User: The target is a DUF4304 domain-containing protein: MKYAELKPGDRIRKLVEEFVQPELTSLGFKLLKSELTFKRKIGDFTQEIYFAKNQRNFGNTIVCFWTILSVKSNYYVKWHEKKYGFKPMNEFVESWYDNHIKTWNTDFWNAGHYDLTEFDNVKLMNDLTKNILTIGLPILDKVSDWEGAADSLMERQRFGFISKIFDFYILAGKEEKAIESLKTAEDYFNSVEDVPSERFEEIKLKKTTYNIV

The starting design is a 73-residue minibinder: SPNIQDLRDELLELYIIKSKKHDKKHDGNDDDKSEAGQIYYDAQDSIERFGKGDKSVTIKILKDAIAKLEAID

Folding the sequences together gives this model.
């Protein structure tokens, strides 16, 4: 079979269907072919693996894509609205694309994208599938847990997500960790310049809502 | 910088939303060029070219890209 004779989108889809789909389907993922996204629900979480096409793909000259990992929760959106009287900005718990994951390493990138025109496609797709299974899925599983998601954001020092960090600890039943996260984030914001005022407003909202001094 | 990290995370989430909406609308067709993809790519390239060592330029690039993504239906 000649992948080079396919249009870029068809080529990426065919290779994903041939190499990735068998592995992920056996783990309960369903492929949404039009958006080239694998989805699986675990409790209150939806795990997603999205194959995003390069904007400049053309014929057999440029055929590149990213692998983007996400965890979402519609339960969080509903919980947040019930708790605070308004919805969060969106349903994301966390998102990554592959070349921003420190342990995700491959010889098959060109400028940070998987490149089907530069490399052997079978070897590339086997390596990609291995990285999804051994690096991607453990990351998705870790943050498909309220405490795991909060811990991930704290470990990565993503204090801009203090509202999520606090809420996720509350949802995990870890009230002391939630309170500690506010103090840690507030101390950080007071130690640096150019902090958006929204961060302090978010902290104030949590303190008021939960009667924290 | 907390502001740069916040903006980068917001940009990625918006890009995912808009990019997947585009892909679904076009049933994954080959010349699937999206405005969201162009905005995201241009922002990353601009930060690399003009944002090194200048937080205010990086913030402006990120805010502009977010506004453009939000404007996509």
């Amino acid at each position: 079979m000649k992948y080079a004779e396919l249009k870029p989108g068809d080529r990426i889809r065919k290779l994903v269907e041939e190499f990735v789909q068998p592995e992920l389907t056996s783990l309960g993922f369903k492929l949404l072919k039009s958006e080239l996204t694998f989805k699986r629900k675990i409790g209150d979480f939806t795990q997603e693996i999205y194959f995003a096409k390069n904007q400049r793909n053309f014929g057999n000259t440029i055929v590149c894509f990213w692998t983007i990992l996400s965890v979402k929760s519609n339960y969080y959106v509903k919980w947040h609205e019930k708790k605070y009287g308004f919805k969060p900005m969106n349903e994301f718990v966390e998102s990554w694309y592959d070349n921003h994951i420190k342990t995700w390493n491959t010889d098959f990138w060109n400028a940070g994208h998987y490149d089907l025109t530069e490399f052997d496609n079978v070897k590339l797709m086997n390596d990609l599938t291995k990285n999804i299974l051994t690096i991607g899925l453990p990351i998705l599983d870790k943050v498909s847990d309220w405490e795991g998601a909060a811990d991930s954001l704290m470990e990565r020092q993503r204090f801009g997500f203090i509202s999520k960090i606090f809420d996720f600890y509350i949802l995990a039943g870890k009230e002391e960790k939630a309170i500690e996260s506010l103090k840690t984030a507030e101390d950080y914001f007071n130690s640096v310049e150019d902090v958006p005022s929204e961060r302090f407003e978010e902290i104030k909202l949590k303190k008021t809502t939960y009667n924290i001094v | 910088s907390p502001n740069i990290q916040d903006l980068r995370d917001e940009l990625l989430e918006l890009y995912i939303i808009k990019s997947k909406k585009h892909d679904k609308k076009h049933d994954g067709n080959d010349d699937d060029k999206s405005e969201a993809g162009q905005i995201y790519y241009d922002a990353q390239d601009s930060i690399e070219r003009f944002g090194k060592g200048d937080k205010s330029v990086t913030i402006k690039i990120l805010k502009d890209a977010i506004a453009k993504l939000e404007a996509i239906d």

Where does it sit on the target?

Advisor: All structures and effects here are computed rather than measured, with each effect drawn from comparing predicted interfaces. Binder helix 1 lies across the target's Tyr50, Trp66, Ile68, Phe92 and Tyr97, a largely nonpolar surface flanked by charged residues. The following loop reaches target Pro8 and Gly9, and helix 2 lies near target Gln55 and Trp66.

User: Suppose the first step introduces E13D, Y15E and D32N. Does that make a poorer binder?

Advisor: Yes, it is predicted to be poorer, so the starting design stays. In helix 1, the shorter Asp13 keeps the hydrogen bond to target Asn90 but loses the salt bridge to target Lys164. Binder Glu15 trades packing against target Trp66 for a hydrogen bond to Tyr97. Either change could be costly. Loop position 32 has no steady contact before or after.

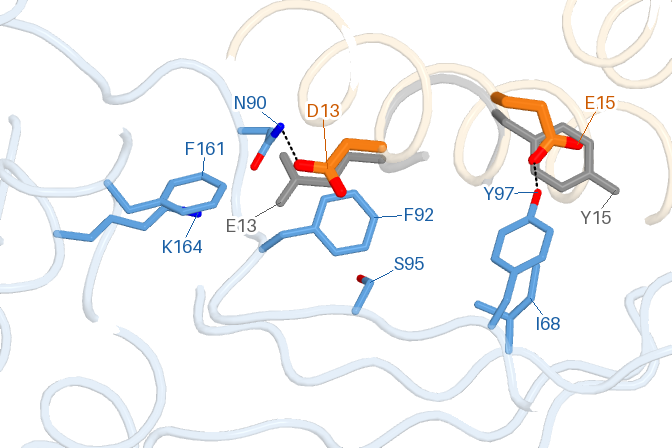
E13D and Y15E are shown near target Asn90, Tyr97 and Lys164, with old side chains gray, new ones orange and target residues blue. These views use one predicted model apiece and draw its polar contacts as dashes; only those that persist from model to model count as bonds in the text.

User: Do D9W, K20M and K33R weaken or strengthen the association?

Advisor: Neither, by prediction, and they are not kept. Binder Trp9 replaces a salt bridge to target Arg158 with packing. Binder Met20 gives up bridges to target Glu35 and Glu48, but also removes a positive charge near target Lys39 and Lys72. In the loop, Arg33 hydrogen-bonds to the backbone of target Gln55. Gains and losses may cancel.

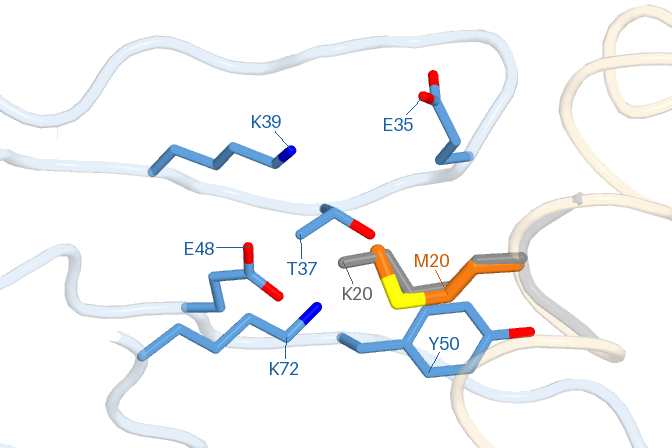
K20M is shown among target Glu35, Lys39, Glu48, Tyr50 and Lys72.

User: Is the variant with G37A, Y40L and E48H predicted to bind more strongly?

Advisor: Yes, it is, and it becomes the best design so far. All three substitutions lie in helix 2. Ala37 rests against target Gln55, which glycine only grazes, and alanine generally favors a helix. Binder Leu40 retains contact with target Trp66 while letting go of Tyr97, and binder position 48 remains without a steady partner. Better packing or helix stability could explain the gain.

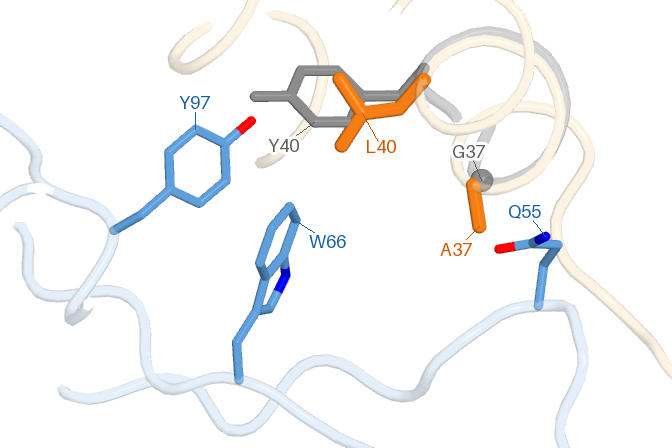
Y40L and G37A are shown beside target Gln55, Trp66 and Tyr97.

User: Can you check whether P2A and I16V give the target a stronger partner than the best design so far?

Advisor: The modelled partner is equivalent, so neither is carried forward. Binder Ala2 still meets target Tyr188, and Val16 keeps the target's Ile68 and Phe92 while adding Tyr50. Both helix 1 positions seem to tolerate these small nonpolar replacements.

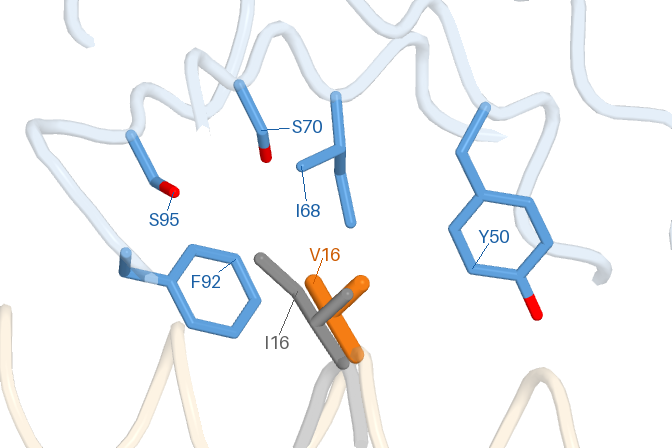
I16V is shown near target Tyr50, Ile68 and Phe92.

User: Could N3K and D6E weaken the interaction?

Advisor: Unlikely; they are expected to strengthen it, and both are kept. The old residues, early in helix 1, only brush the target. Now Lys3 and Glu6 both lie against target Pro196, and Glu6 forms a salt bridge with target Arg199, plausibly helped by its extra carbon. Farther away, binder Asp30 gains a bridge to target Lys53.

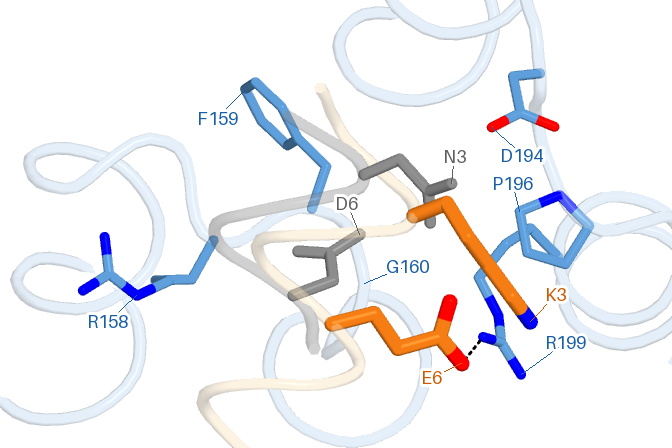
D6E and N3K are shown near target Asp194, Pro196 and Arg199.

User: Suppose the next step adds L12F and D30N. Is the binder poorer?

Advisor: Yes, predicted binding is far poorer, and the pair is dropped. Phe12 in helix 1 touches the same target residues as leucine: Ile68, Ser95, Trp96 and Tyr97. In the loop, Asn30 loses aspartate's hold on the target's Pro8, Gly9 backbone and Lys53, and neighboring loop contacts disappear too. That suggests the loss of charge loosens the loop.

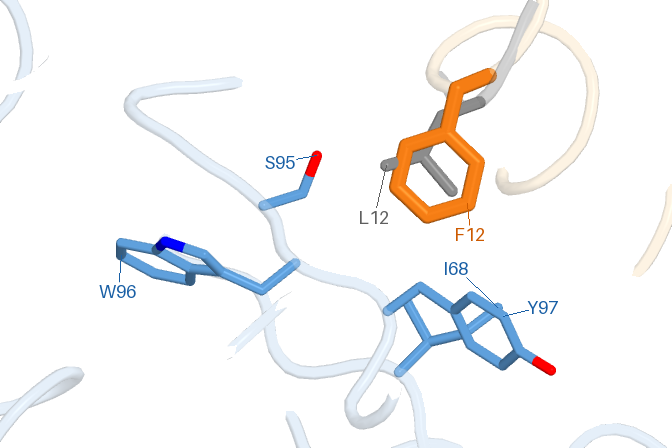
L12F is shown against target Ile68, Ser95, Trp96 and Tyr97.

User: Does the variant with E13Q and D30E weaken or strengthen the association?

Advisor: It weakens the predicted association and is set aside. Neutral Gln13 on the binder keeps target Asn90 and Phe92 but cannot form the salt bridge to Lys164. Binder Glu30 stays against target Pro8 and Gly9, yet loses the backbone hydrogen bond and the bridge to target Lys53. Charge may matter at one position and fit at the other.

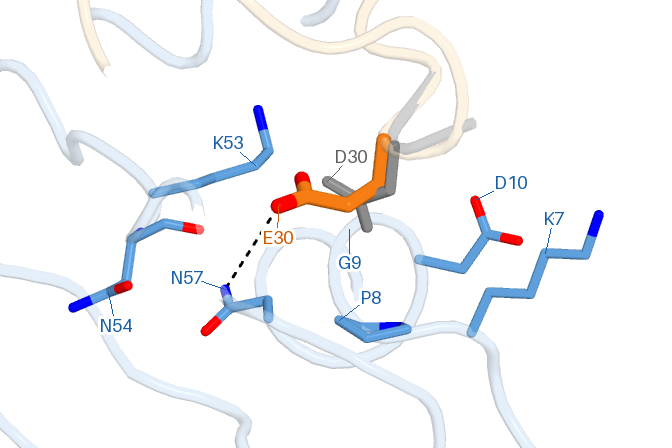
D30E is shown near target Pro8, Gly9 and Lys53.

User: Is L12F together with Q44H predicted to bind more strongly?

Advisor: Yes, the prediction is stronger, making this the best design so far. Binder Phe12 again keeps leucine's neighbors, while His44 in helix 2 gives up a marginal contact with target Trp66. The larger ring may better fill the surface by target Trp96 and Tyr97, though the contacts alone do not explain the gain. This also points to D30N as the likelier culprit in the earlier pairing.

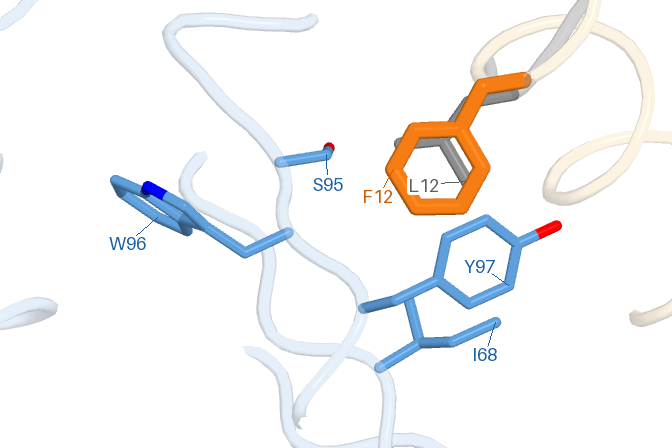
L12F is shown with target Ile68, Ser95, Trp96 and Tyr97 around it.

User: Do F12L and S19V give the target a stronger partner than the best design so far?

Advisor: No, a far weaker one is predicted, so Phe12 and Ser19 stay. Binder Leu12 covers the same target residues with a smaller side chain. Farther along helix 1, Val19 still touches target Tyr50 but has no hydroxyl to hydrogen-bond with it. Binder Lys20 also loses its bridge to target Glu35. Both substitutions may contribute.

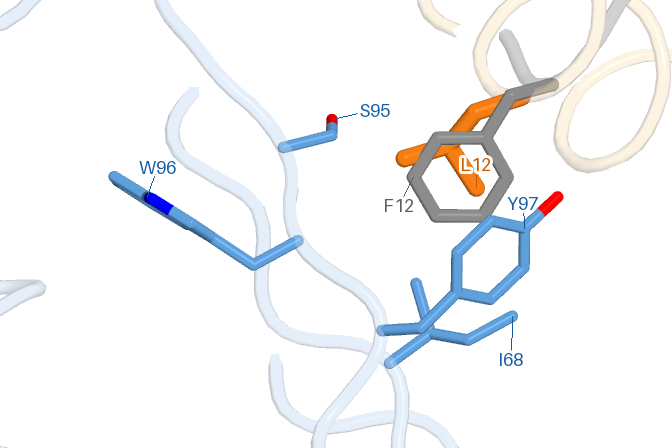
F12L is shown beside target Ile68, Ser95, Trp96 and Tyr97.

User: Could E10F and D30E weaken the interaction?

Advisor: Yes, they are predicted to weaken it greatly, and neither is kept. Phe10 in helix 1 lies against target Met89 as glutamate does, but nearby binder Glu13 loses its bridge to target Lys164. Binder Glu30 this time preserves the hydrogen bond to the backbone of target Gly9. The lost bridge is one possible cause, although binder Ala37 also parts from target Gln55.

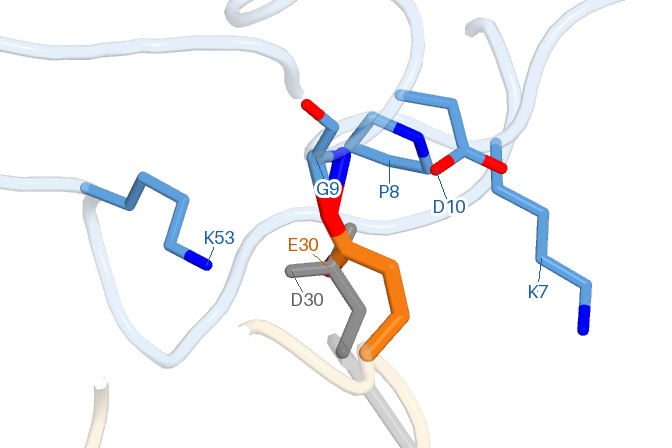
D30E is shown near target Lys7, Pro8 and Gly9.

User: Suppose I16R, D23F and K55L are present. Does the design become a poorer binder?

Advisor: Yes, far poorer by prediction, and it is discarded. The binder cannot be placed with confidence, so its new contacts are unknown. Arg16 would bring a charge to the target's nonpolar Ile68 and Phe92. Binder Phe23 could not keep aspartate's hydrogen bond to target Tyr50, nor could Leu55 in helix 3 keep the salt bridge to target Asp194. Any of these might be responsible.

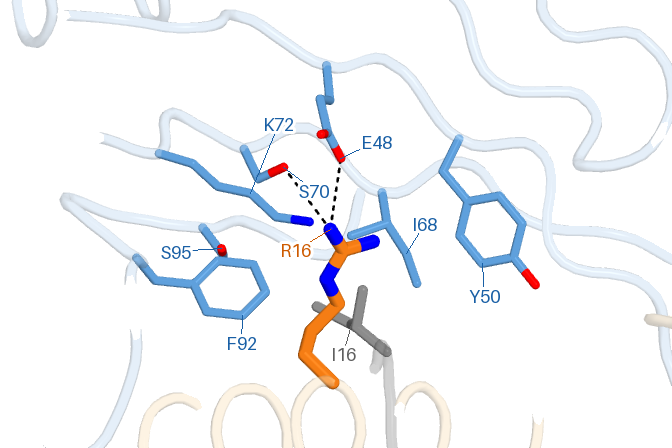
I16R is shown with target Tyr50, Ile68 and Phe92.

User: Do E10D and F12V weaken or strengthen the association?

Advisor: They weaken the computed association sharply and are not retained. Binder Asp10 no longer reaches target Met89. Binder Val12 touches only target Tyr97, leaving Ile68, Ser95 and Trp96. Both side chains seem too short to span the gap from helix 1.

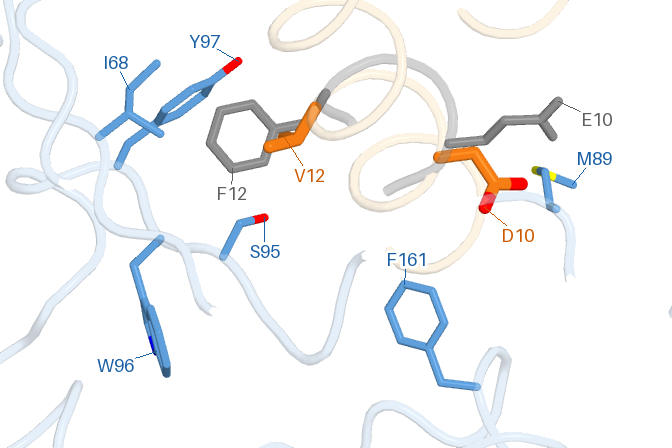
F12V and E10D are shown near target Ile68, Met89, Trp96 and Tyr97.

User: Is the variant with D31H and K33T predicted to bind more strongly?

Advisor: No, it is predicted to bind more weakly, so the loop stays as it is. Binder His31 loses the salt bridge to target Lys7, and Thr33 exchanges a hydrogen bond to the backbone of target Asn57 for packing against target Gln55. Binder Asp30 also comes away from target Pro8 and Gly9, suggesting that these loop contacts support one another.

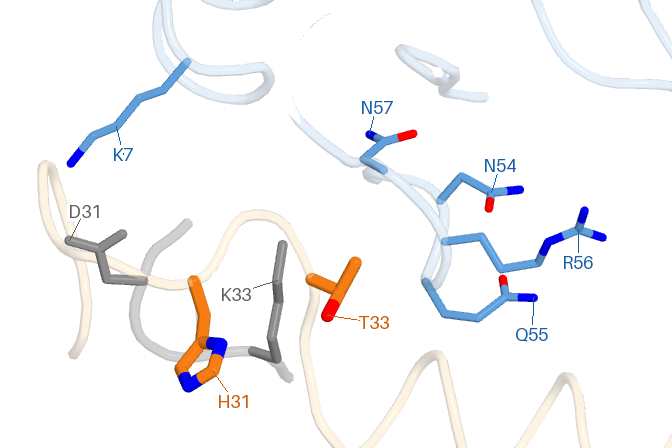
K33T and D31H are shown near target Lys7, Gln55 and Asn57.

User: Can you check whether K3R, E13Q and Y15W give the target a stronger partner?

Advisor: The predicted partner is weaker, and the best design so far stands. Binder Trp15 settles against target Ala52, Ile68 and Tyr97, which tyrosine only skims. However, binder Arg3 loses target Pro196 and scarcely reaches Asp194, while binder Gln13 loses target Phe161 and the Lys164 salt bridge. The added packing apparently does not make up for this.

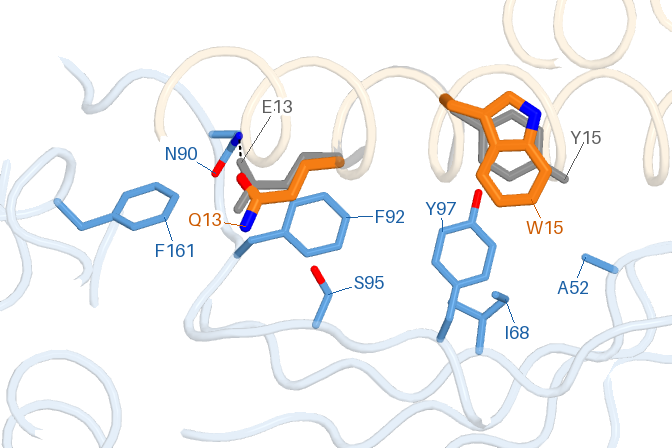
E13Q and Y15W are shown among target Ala52, Ile68, Asn90, Phe92 and Tyr97.

User: Could P2L and E10F weaken the interaction?

Advisor: Yes, a large weakening is expected, and both are left behind. Binder Leu2 shifts from the target's Tyr188 and Val192 to its Phe189, Val195 and Pro196. Binder Phe10 keeps target Met89, but Glu13 again loses its bridge to target Lys164. That loss accompanies both E10F variants, which casts suspicion on the ring without isolating its effect.

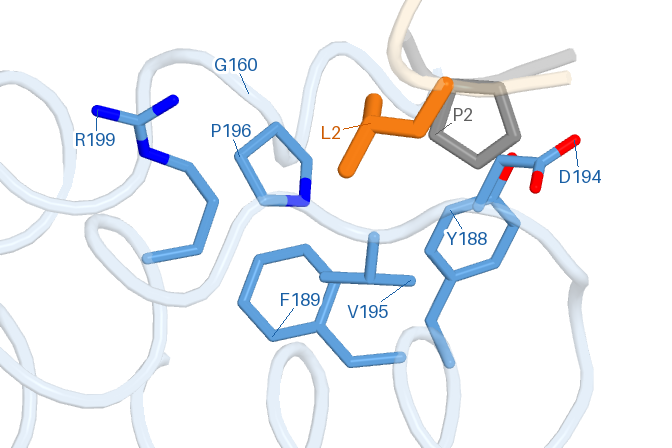
P2L is shown near target Tyr188, Phe189, Val195 and Pro196.

User: Suppose E6Y and E13D are introduced. Is the result a poorer binder?

Advisor: Yes, it is modelled as much poorer, and it is not adopted. Binder Tyr6 lies against target Gly160, Phe189 and Pro196 but forfeits the Arg199 salt bridge. Binder Asp13 keeps only target Phe92, losing Asn90, Phe161 and Lys164. New packing again seems a weak substitute for paired charges.

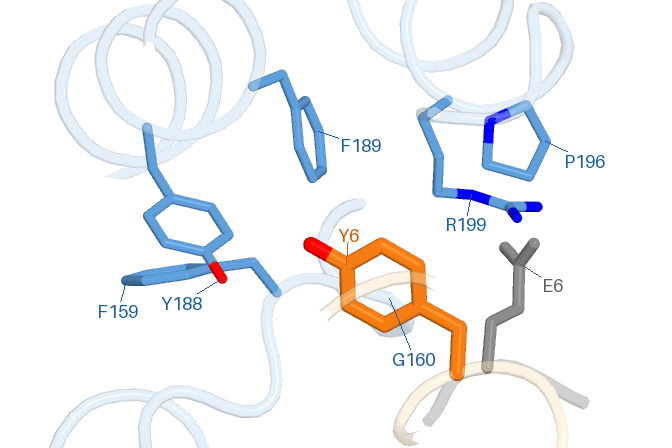
E6Y is shown beside target Gly160, Phe189, Pro196 and Arg199.

User: Which design is best overall?

Advisor: The one carrying N3K, D6E, L12F, G37A, Y40L, Q44H and E48H: SPKIQELRDELFELYIIKSKKHDKKHDGNDDDKSEAAQILYDAHDSIHRFGKGDKSVTIKILKDAIAKLEAID

It is predicted to bind far better than the starting design, and its interface is modelled with confidence.

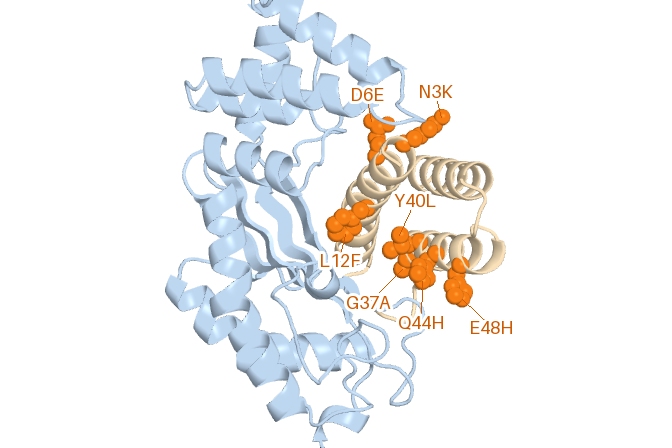
The whole final complex is shown with the target pale blue, the binder pale orange and side chains that differ from the start as orange spheres.

User: What does this target want from a binder?

Advisor: The predictions favor a helix with a nonpolar center and well-placed charges around it. Because the substitutions come in groups, individual preferences are inferences. At the center, they favor a large hydrophobic residue such as Phe12 against the target's Ile68, Trp96 and Tyr97, with binder Ile16 and Ile17 covering target Phe92. Valine appears acceptable at 16.

Around that center, they favor glutamates at binder positions 6 and 13, long enough to reach target Arg199 and Lys164, and Glu10 beside target Met89. Binder Ser19 and Asp23 supply hydrogen bonds to target Tyr50, while Lys3 and Lys55 meet target Asp194. The loop fares best with Asp30, Asp31 and Lys33, and helix 2 accommodates a small Ala37 against target Gln55.

The predictions disfavor variants that shorten or neutralize binder Glu13, replace Asp30, put phenylalanine at 10, shrink position 12 or remove the hydroxyl at 19. A charge at 16 is also suspect. Added aromatic packing brings no predicted gain in any variant that also gives up the salt bridges of helix 1.